The target is a response regulator from Flavobacteriaceae.

Target sequence: MLIDDNKIDLFVNQRIIEKYNPEVKTRVFNNGNSALSFLKLLDLKETIESETIPSVILLDINMPEMSGFNFFKEFKQLSTLLKNKIEVYILSSSTSPDDVRKAQNESLCAGYITKPLTVDKLKSLLDKSVNMIQDEPFKKIV

Starting binder: PPYPGMPGMTDEETAYFYRRMTEYLREFPDDGEELTDEEIEAEVEELYEDFQAWLREQEAAAQ

Modelled complex:
């Protein structure tokens, strides 16, 4: 799942992911509220086996209506079963130490990735997470 | 700029689109062939058309 108000970034990042793995389906949202509404709907269905549940969320923190950190406040309210299936990574153009520190302090944030999203950054995210690593440490990908 | 402005985009958005699509095209070269500046410009124009179609699909899905 991609959450970013920049439609150019949504378009190109979706294409990068599809080139990297054509079997991965990507769902895009241009604001956090729409993404949360979708996740809340999945939570209400009480289905654990839904293929529509994203395994990874790439979240932009620089959104005008909802900061990416406010997304985590709402995400925290979802059921534990749903949250345990989803890793949320911040994808941002900000290199601010304050933003990275906020992300590290967010218990539901799995990592921080700087824009632009590249194949190398995507490999670092997906290959390490898929290699049977339990409780992974916070990832900062530059 | 050596290419025409893209409808519905500012000069800054157009420059960003061109730069980002060029980076994308160079990351995924067909058969390891390097694209000329002319080939990149043509591919970016095709990507712009794809982007506009993609935007219409996203707007329809938001209904």

Every structure and binding outcome here comes from prediction, with nothing measured.

## Step 1

True or false: would F to L at position 17, Y to H at 24 and Q to M at 58 boost the binder's affinity?

Result: False; predicted affinity goes down, and the starting design remains the parent. In the binder's first helix, L17 loses target F11, and H24 loses target V12 and R15. The smaller side chains probably cover this surface less well, despite new contacts elsewhere.

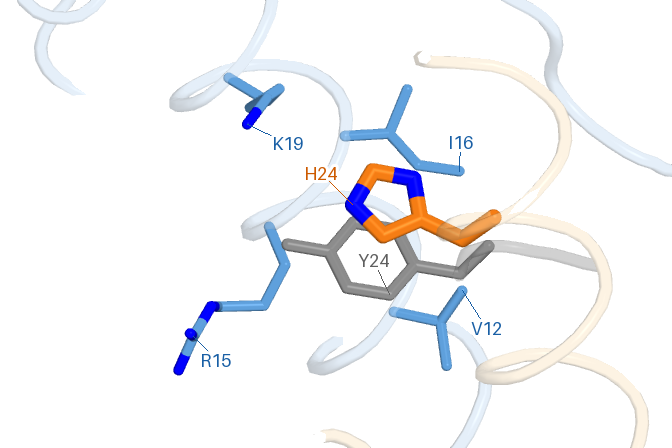
Y to H at position 24, with the old side chain gray, the new one orange, and target V12, R15, I16 and K19 blue. These views use one predicted model apiece and draw its polar contacts as dashes; only those that persist from model to model count as bonds in the text.

## Step 2

Does the binder gain or lose affinity with M to L at position 9, D to P at 11 and F to Y at 28?

Result: It gains predicted affinity and becomes the parent. Loop residue Y28 still lies against target I16, K19 and V119, and adds a hydrogen bond to the V119 backbone as binder E27 loses its own. The new hydroxyl may explain the gain, though L9 and P11, which make no lasting target contact, could contribute.

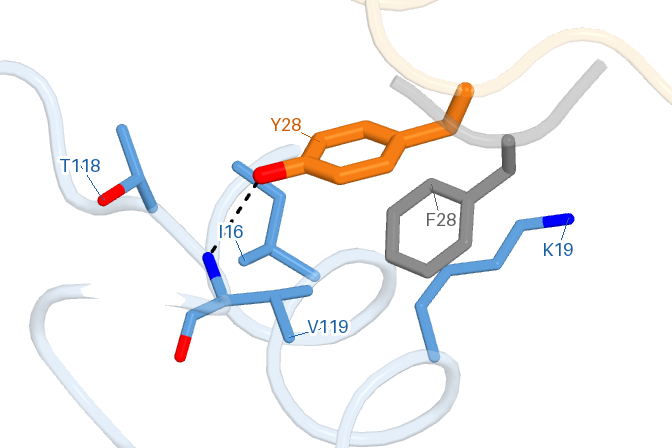
F to Y at position 28, beside target I16, K19, T118 and V119.

## Step 3

Is Y to E at position 24, with D to F at 50, harmful or helpful?

Result: Harmful, the prediction suggests, so the parent stays. E24 forms a salt bridge with target R15 but loses target V12, while F50, in the second helix, gives up the existing bridge to R15. The new charge pair apparently cannot repay those losses.

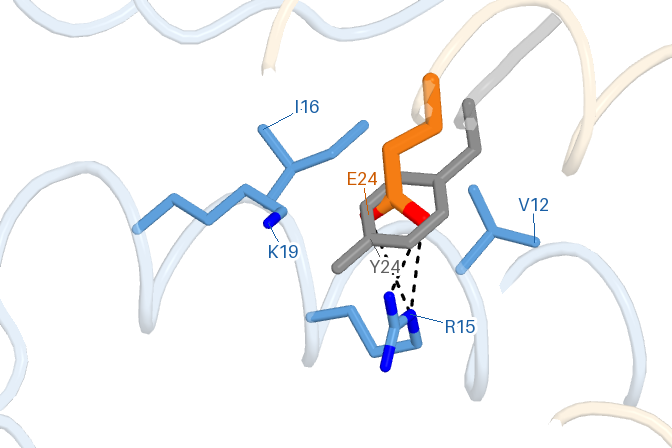
Y to E at position 24, near target V12, R15, I16 and K19.

## Step 4

Would M to S at position 21 and Y to W at 24 make the binder better?

Result: Probably not; it looks far worse and is dropped. Small, polar S21 loses target F11 and only grazes target V12, which W24 also leaves. Together they seem to uncover a hydrophobic patch.

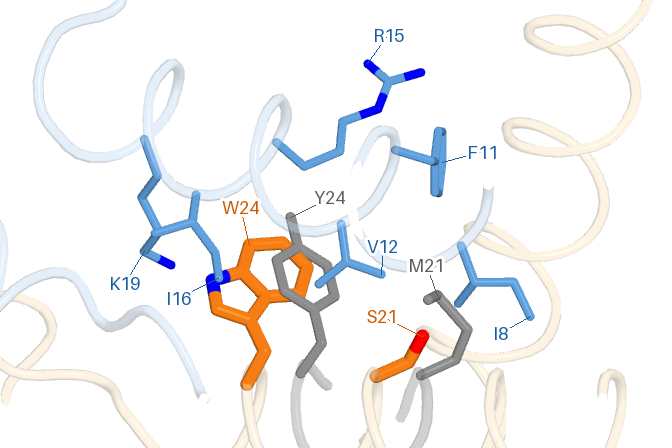
M to S at position 21 and Y to W at 24, around target F11, V12, R15 and I16.

## Step 5

True or false: would E to I at position 13 and D to T at 50 raise affinity?

Result: False; predicted affinity falls, and the parent stands. T50 still touches target F11 but, being uncharged, forfeits the salt bridge to target R15. That is the likelier cause, since position 13 only brushes target I8 either way.

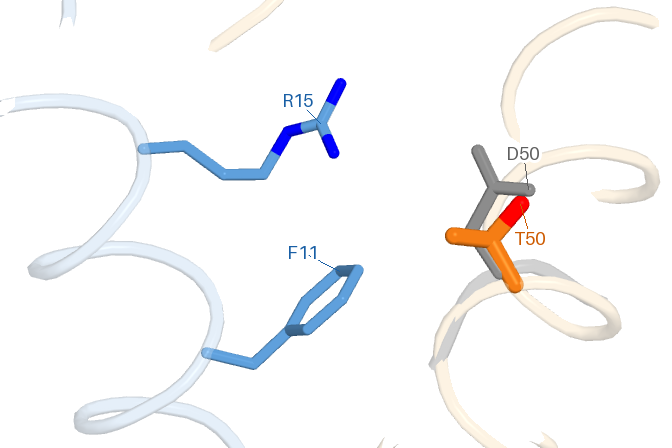
D to T at position 50, with target F11 and R15.

## Step 6

Is affinity gained or lost with G to Y at position 5, E to M at 23 and Y to F at 24?

Result: Neither; predicted affinity is conserved, and the parent is kept. F24 retains target V12, R15 and I16 and adds K19, suggesting that the ring matters more than the hydroxyl. M23 reaches target P116, Y28 loses target I16, and Y5 makes no stable contact.

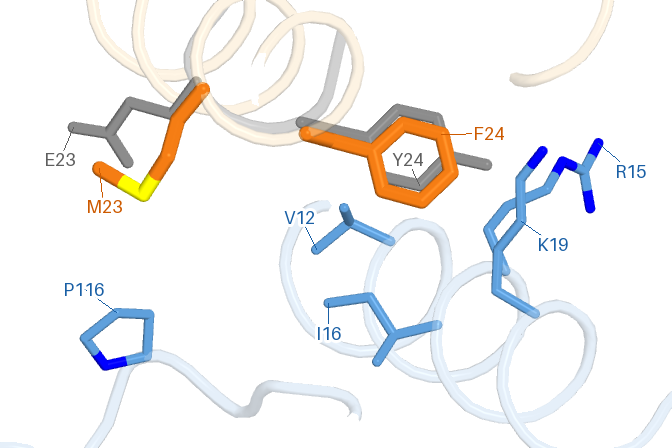
E to M at position 23 and Y to F at 24, near target V12, R15, I16, K19 and P116.

## Step 7

Are E to A at position 13, Y to R at 16 and R to M at 20 harmful or helpful?

Result: Very harmful, by prediction, and none is kept. R16 hydrogen-bonds to target N6 and pairs with target D9, but loses tyrosine's packing against target I8 and D9. M20 still meets target V12, while binder M21, Y24 and Y28 shed hydrophobic contacts. The polar links appear a poor exchange for that packing.

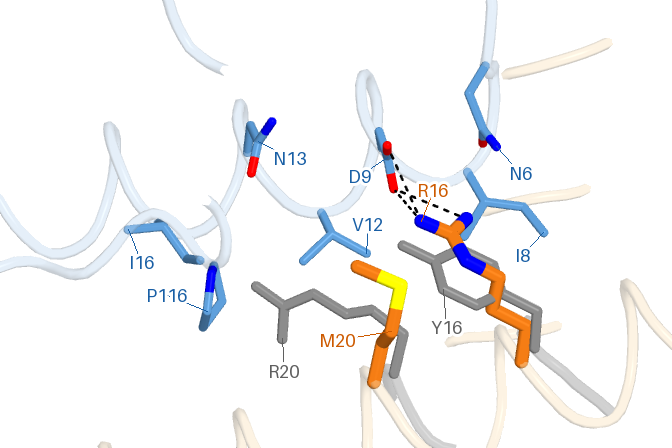
Y to R at position 16 and R to M at 20, around target N6, I8, D9 and V12.

## Step 8

Would F to M at position 17, Y to E at 24 and W to F at 54 improve the binder?

Result: Probably not; it looks much worse, so the parent stays. M17 keeps target I8, but E24 loses target V12 and R15. F54 preserves tryptophan's packing partners yet lacks the ring NH to hydrogen-bond with target Q14. Both losses may matter.

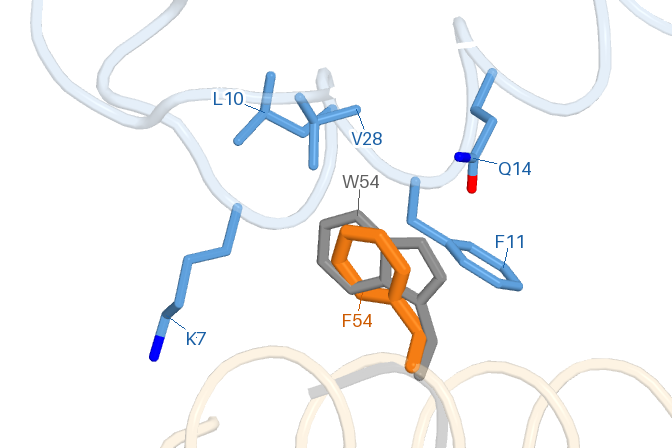
W to F at position 54, beside target L10, F11, Q14 and V28.

## Step 9

True or false: would P to S at position 1 and D to E at 50 boost affinity?

Result: True; predicted affinity goes up, and this variant becomes the parent. E50 keeps the salt bridge with target R15 and no longer rests on target F11. Its longer side chain may reach the arginine more comfortably, although an indirect effect of S1, which has no lasting target contact, remains possible.

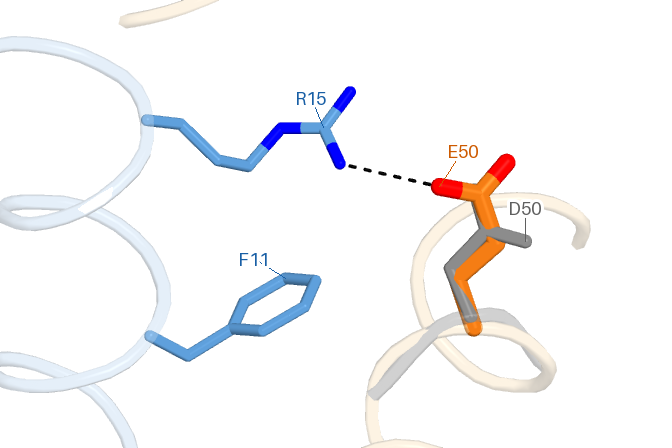
D to E at position 50, with target F11 and R15.

## Step 10

Does the binder gain or lose affinity with G to Y at position 5 and A to R at 60?

Result: Neither; computed affinity is conserved, and the parent stands. Neither loop position 5 nor helical position 60 consistently touches the target, before or after.

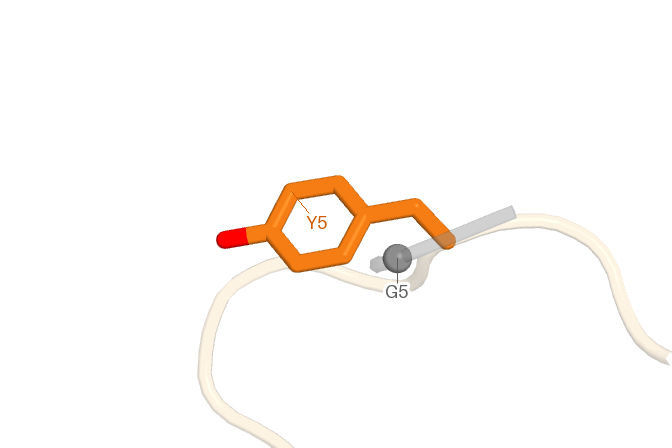
G to Y at position 5, with no target residue close enough to draw.

## Step 11

Is M to F at position 21, with Y to F at 24, harmful or helpful?

Result: Very harmful, apparently, and the pair is dropped. F21 spreads onto target R15 and I16, while F24 shifts from target V12 and R15 toward K19, Y20 and V119. Binder Y28 loses its hydrogen bond to target V119. The bulkier ring at 21 may crowd its neighbours out of place.

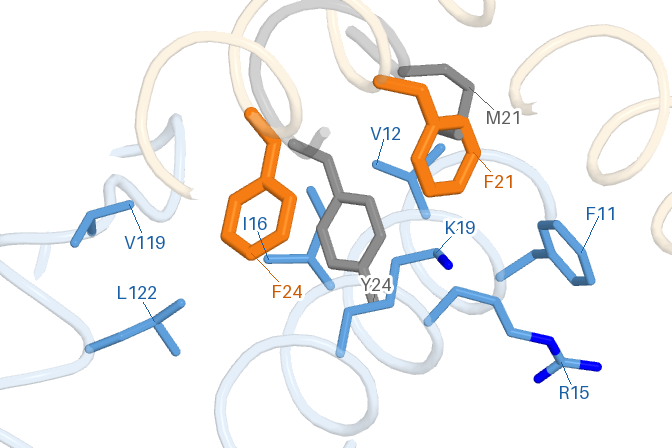
M to F at position 21 and Y to F at 24, with the old binder laid onto the new pose, near target F11, V12, R15, I16 and V119.

## Step 12

Would G to Y at position 5, P to R at 7 and Y to F at 24 make the binder better?

Result: Probably not; it looks worse, and the parent stays. F24 trades target V12 for K19. Since the substitutions at 5 and 24 are tolerated in step 6, suspicion falls on replacing the loop proline, though no target contact at position 7 explains it.

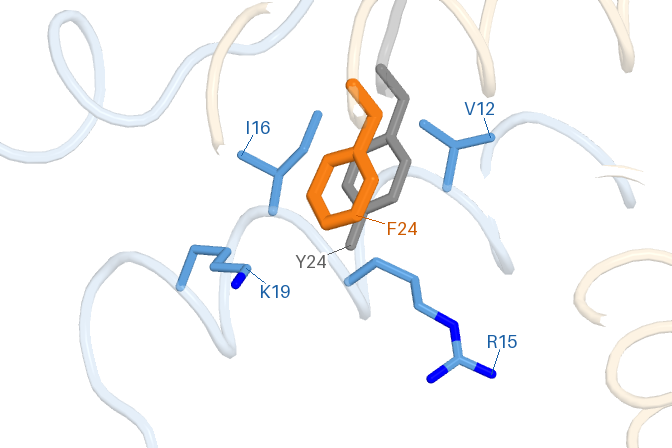
Y to F at position 24, beside target V12, R15, I16 and K19.

## Step 13

True or false: would R to W at position 20 and Q to M at 58 raise affinity?

Result: False; predicted affinity drops sharply, and neither is kept. W20 adds target P116 and M58 settles against target V28, but binder Y16 loses its hydrogen bond and packing with target D9, and M21 loses target F11. The large tryptophan may unseat the first helix.

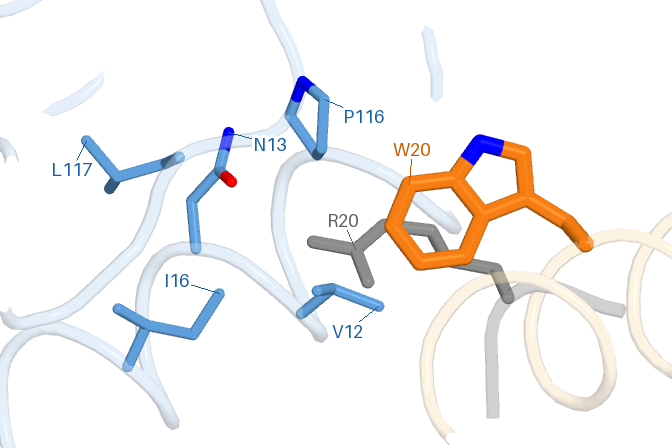
R to W at position 20, near target V12, P116 and L117.

## Step 14

Is affinity gained or lost with P to E at position 4, G to Y at 5 and E to G at 43?

Result: Neither; modelled affinity holds level, and the parent is retained. These sites, in the opening loop and second helix, have no persistent target contact in either design.

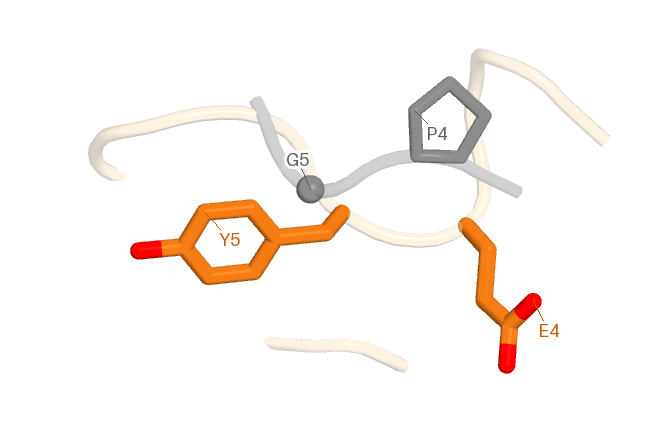
P to E at position 4 and G to Y at 5, with the old binder laid onto the new pose and no target residue nearby.

## Step 15

Are G to Y at position 5, M to L at 6 and Y to F at 24 harmful or helpful?

Result: Neither, apparently, so the parent stays. F24 holds target V12, R15 and I16 and adds K19, again seeming an adequate stand-in for tyrosine. Binder R20 slips off target V12, and the loop substitutions form no stable contacts.

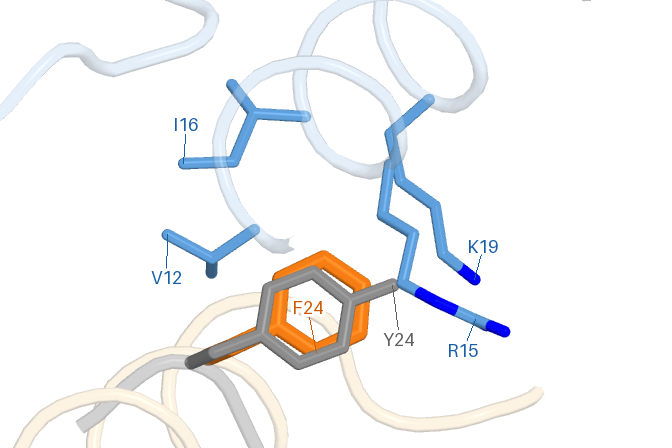
Y to F at position 24, with target V12, R15, I16 and K19.

## Step 16

Would P to L at position 2, Y to R at 16 and R to K at 20 improve the binder?

Result: Probably not; it looks far worse and is set aside. R16 only skims target N6 and I8, losing tyrosine's packing and its hydrogen bond to target D9. K20 forms a salt bridge with D9, but both it and binder Y24 leave target V12. As in step 7, charge seems unable to replace packing, though neither step separates positions 16 and 20.

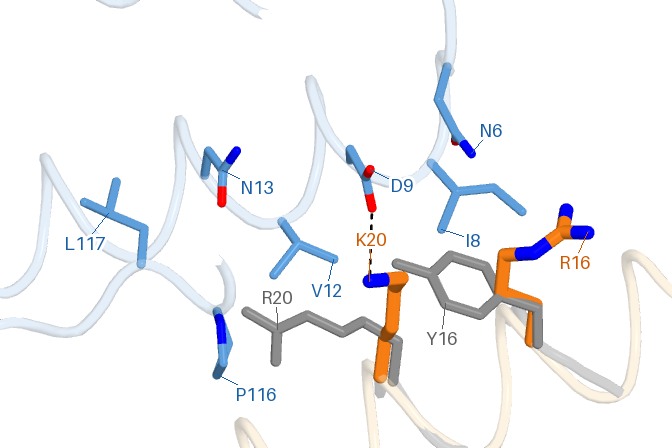
Y to R at position 16 and R to K at 20, around target N6, I8, D9 and V12.

## Step 17

True or false: would F to M at position 51 and W to L at 54 boost affinity?

Result: False; predicted affinity goes down, and the parent stands. M51 loses target K7. L54 loses target L10 and V28 and merely brushes F11 and Q14, with no hydrogen bond. Leucine is probably too small for this surface.

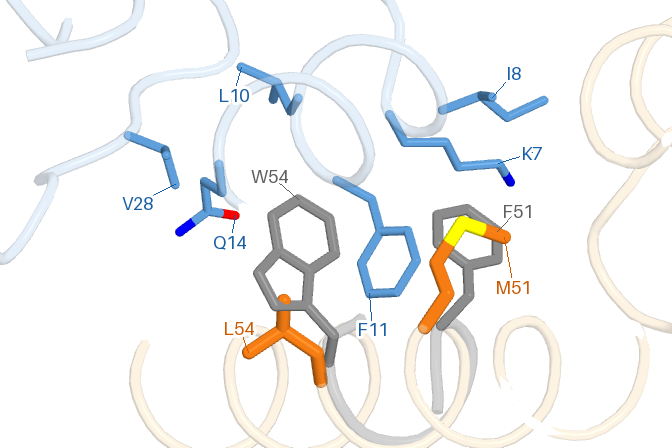
F to M at position 51 and W to L at 54, beside target K7, L10, F11, Q14 and V28.

## What does this target want?

The best design comes from step 9 and is predicted to be far better than the start. It carries P to S at position 1, M to L at 9, D to P at 11, F to Y at 28 and D to E at 50.

Final binder: SPYPGMPGLTPEETAYFYRRMTEYLREYPDDGEELTDEEIEAEVEELYEEFQAWLREQEAAAQ

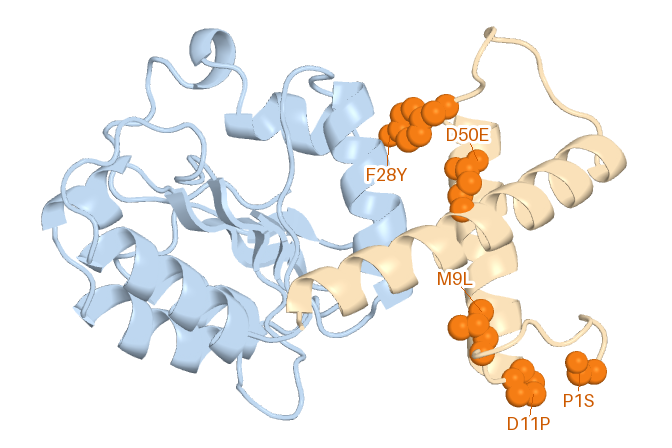
The final complex, with the target pale blue, the binder pale orange and side chains that differ from the start as orange spheres.

Because the substitutions come in groups, each position's role is inferred. The predictions favor hydrophobic cover over target I8, F11, V12 and I16, supplied by binder F17, a flexible M21, tyrosine or phenylalanine at 24, and F51. Around that patch, they favor aromatic side chains that also hydrogen-bond: Y16 to target D9, Y28 to the backbone of target V119, and W54 to target Q14. Target R15 appears to want an acid at binder position 50, preferably glutamate.

The predictions disfavor designs with arginine at 16, replacements for R20, serine or phenylalanine at 21, histidine, glutamate or tryptophan at 24, an uncharged residue at 50, or a smaller one at 54. New contacts seem not to pay when they cost the packing on target F11 and V12.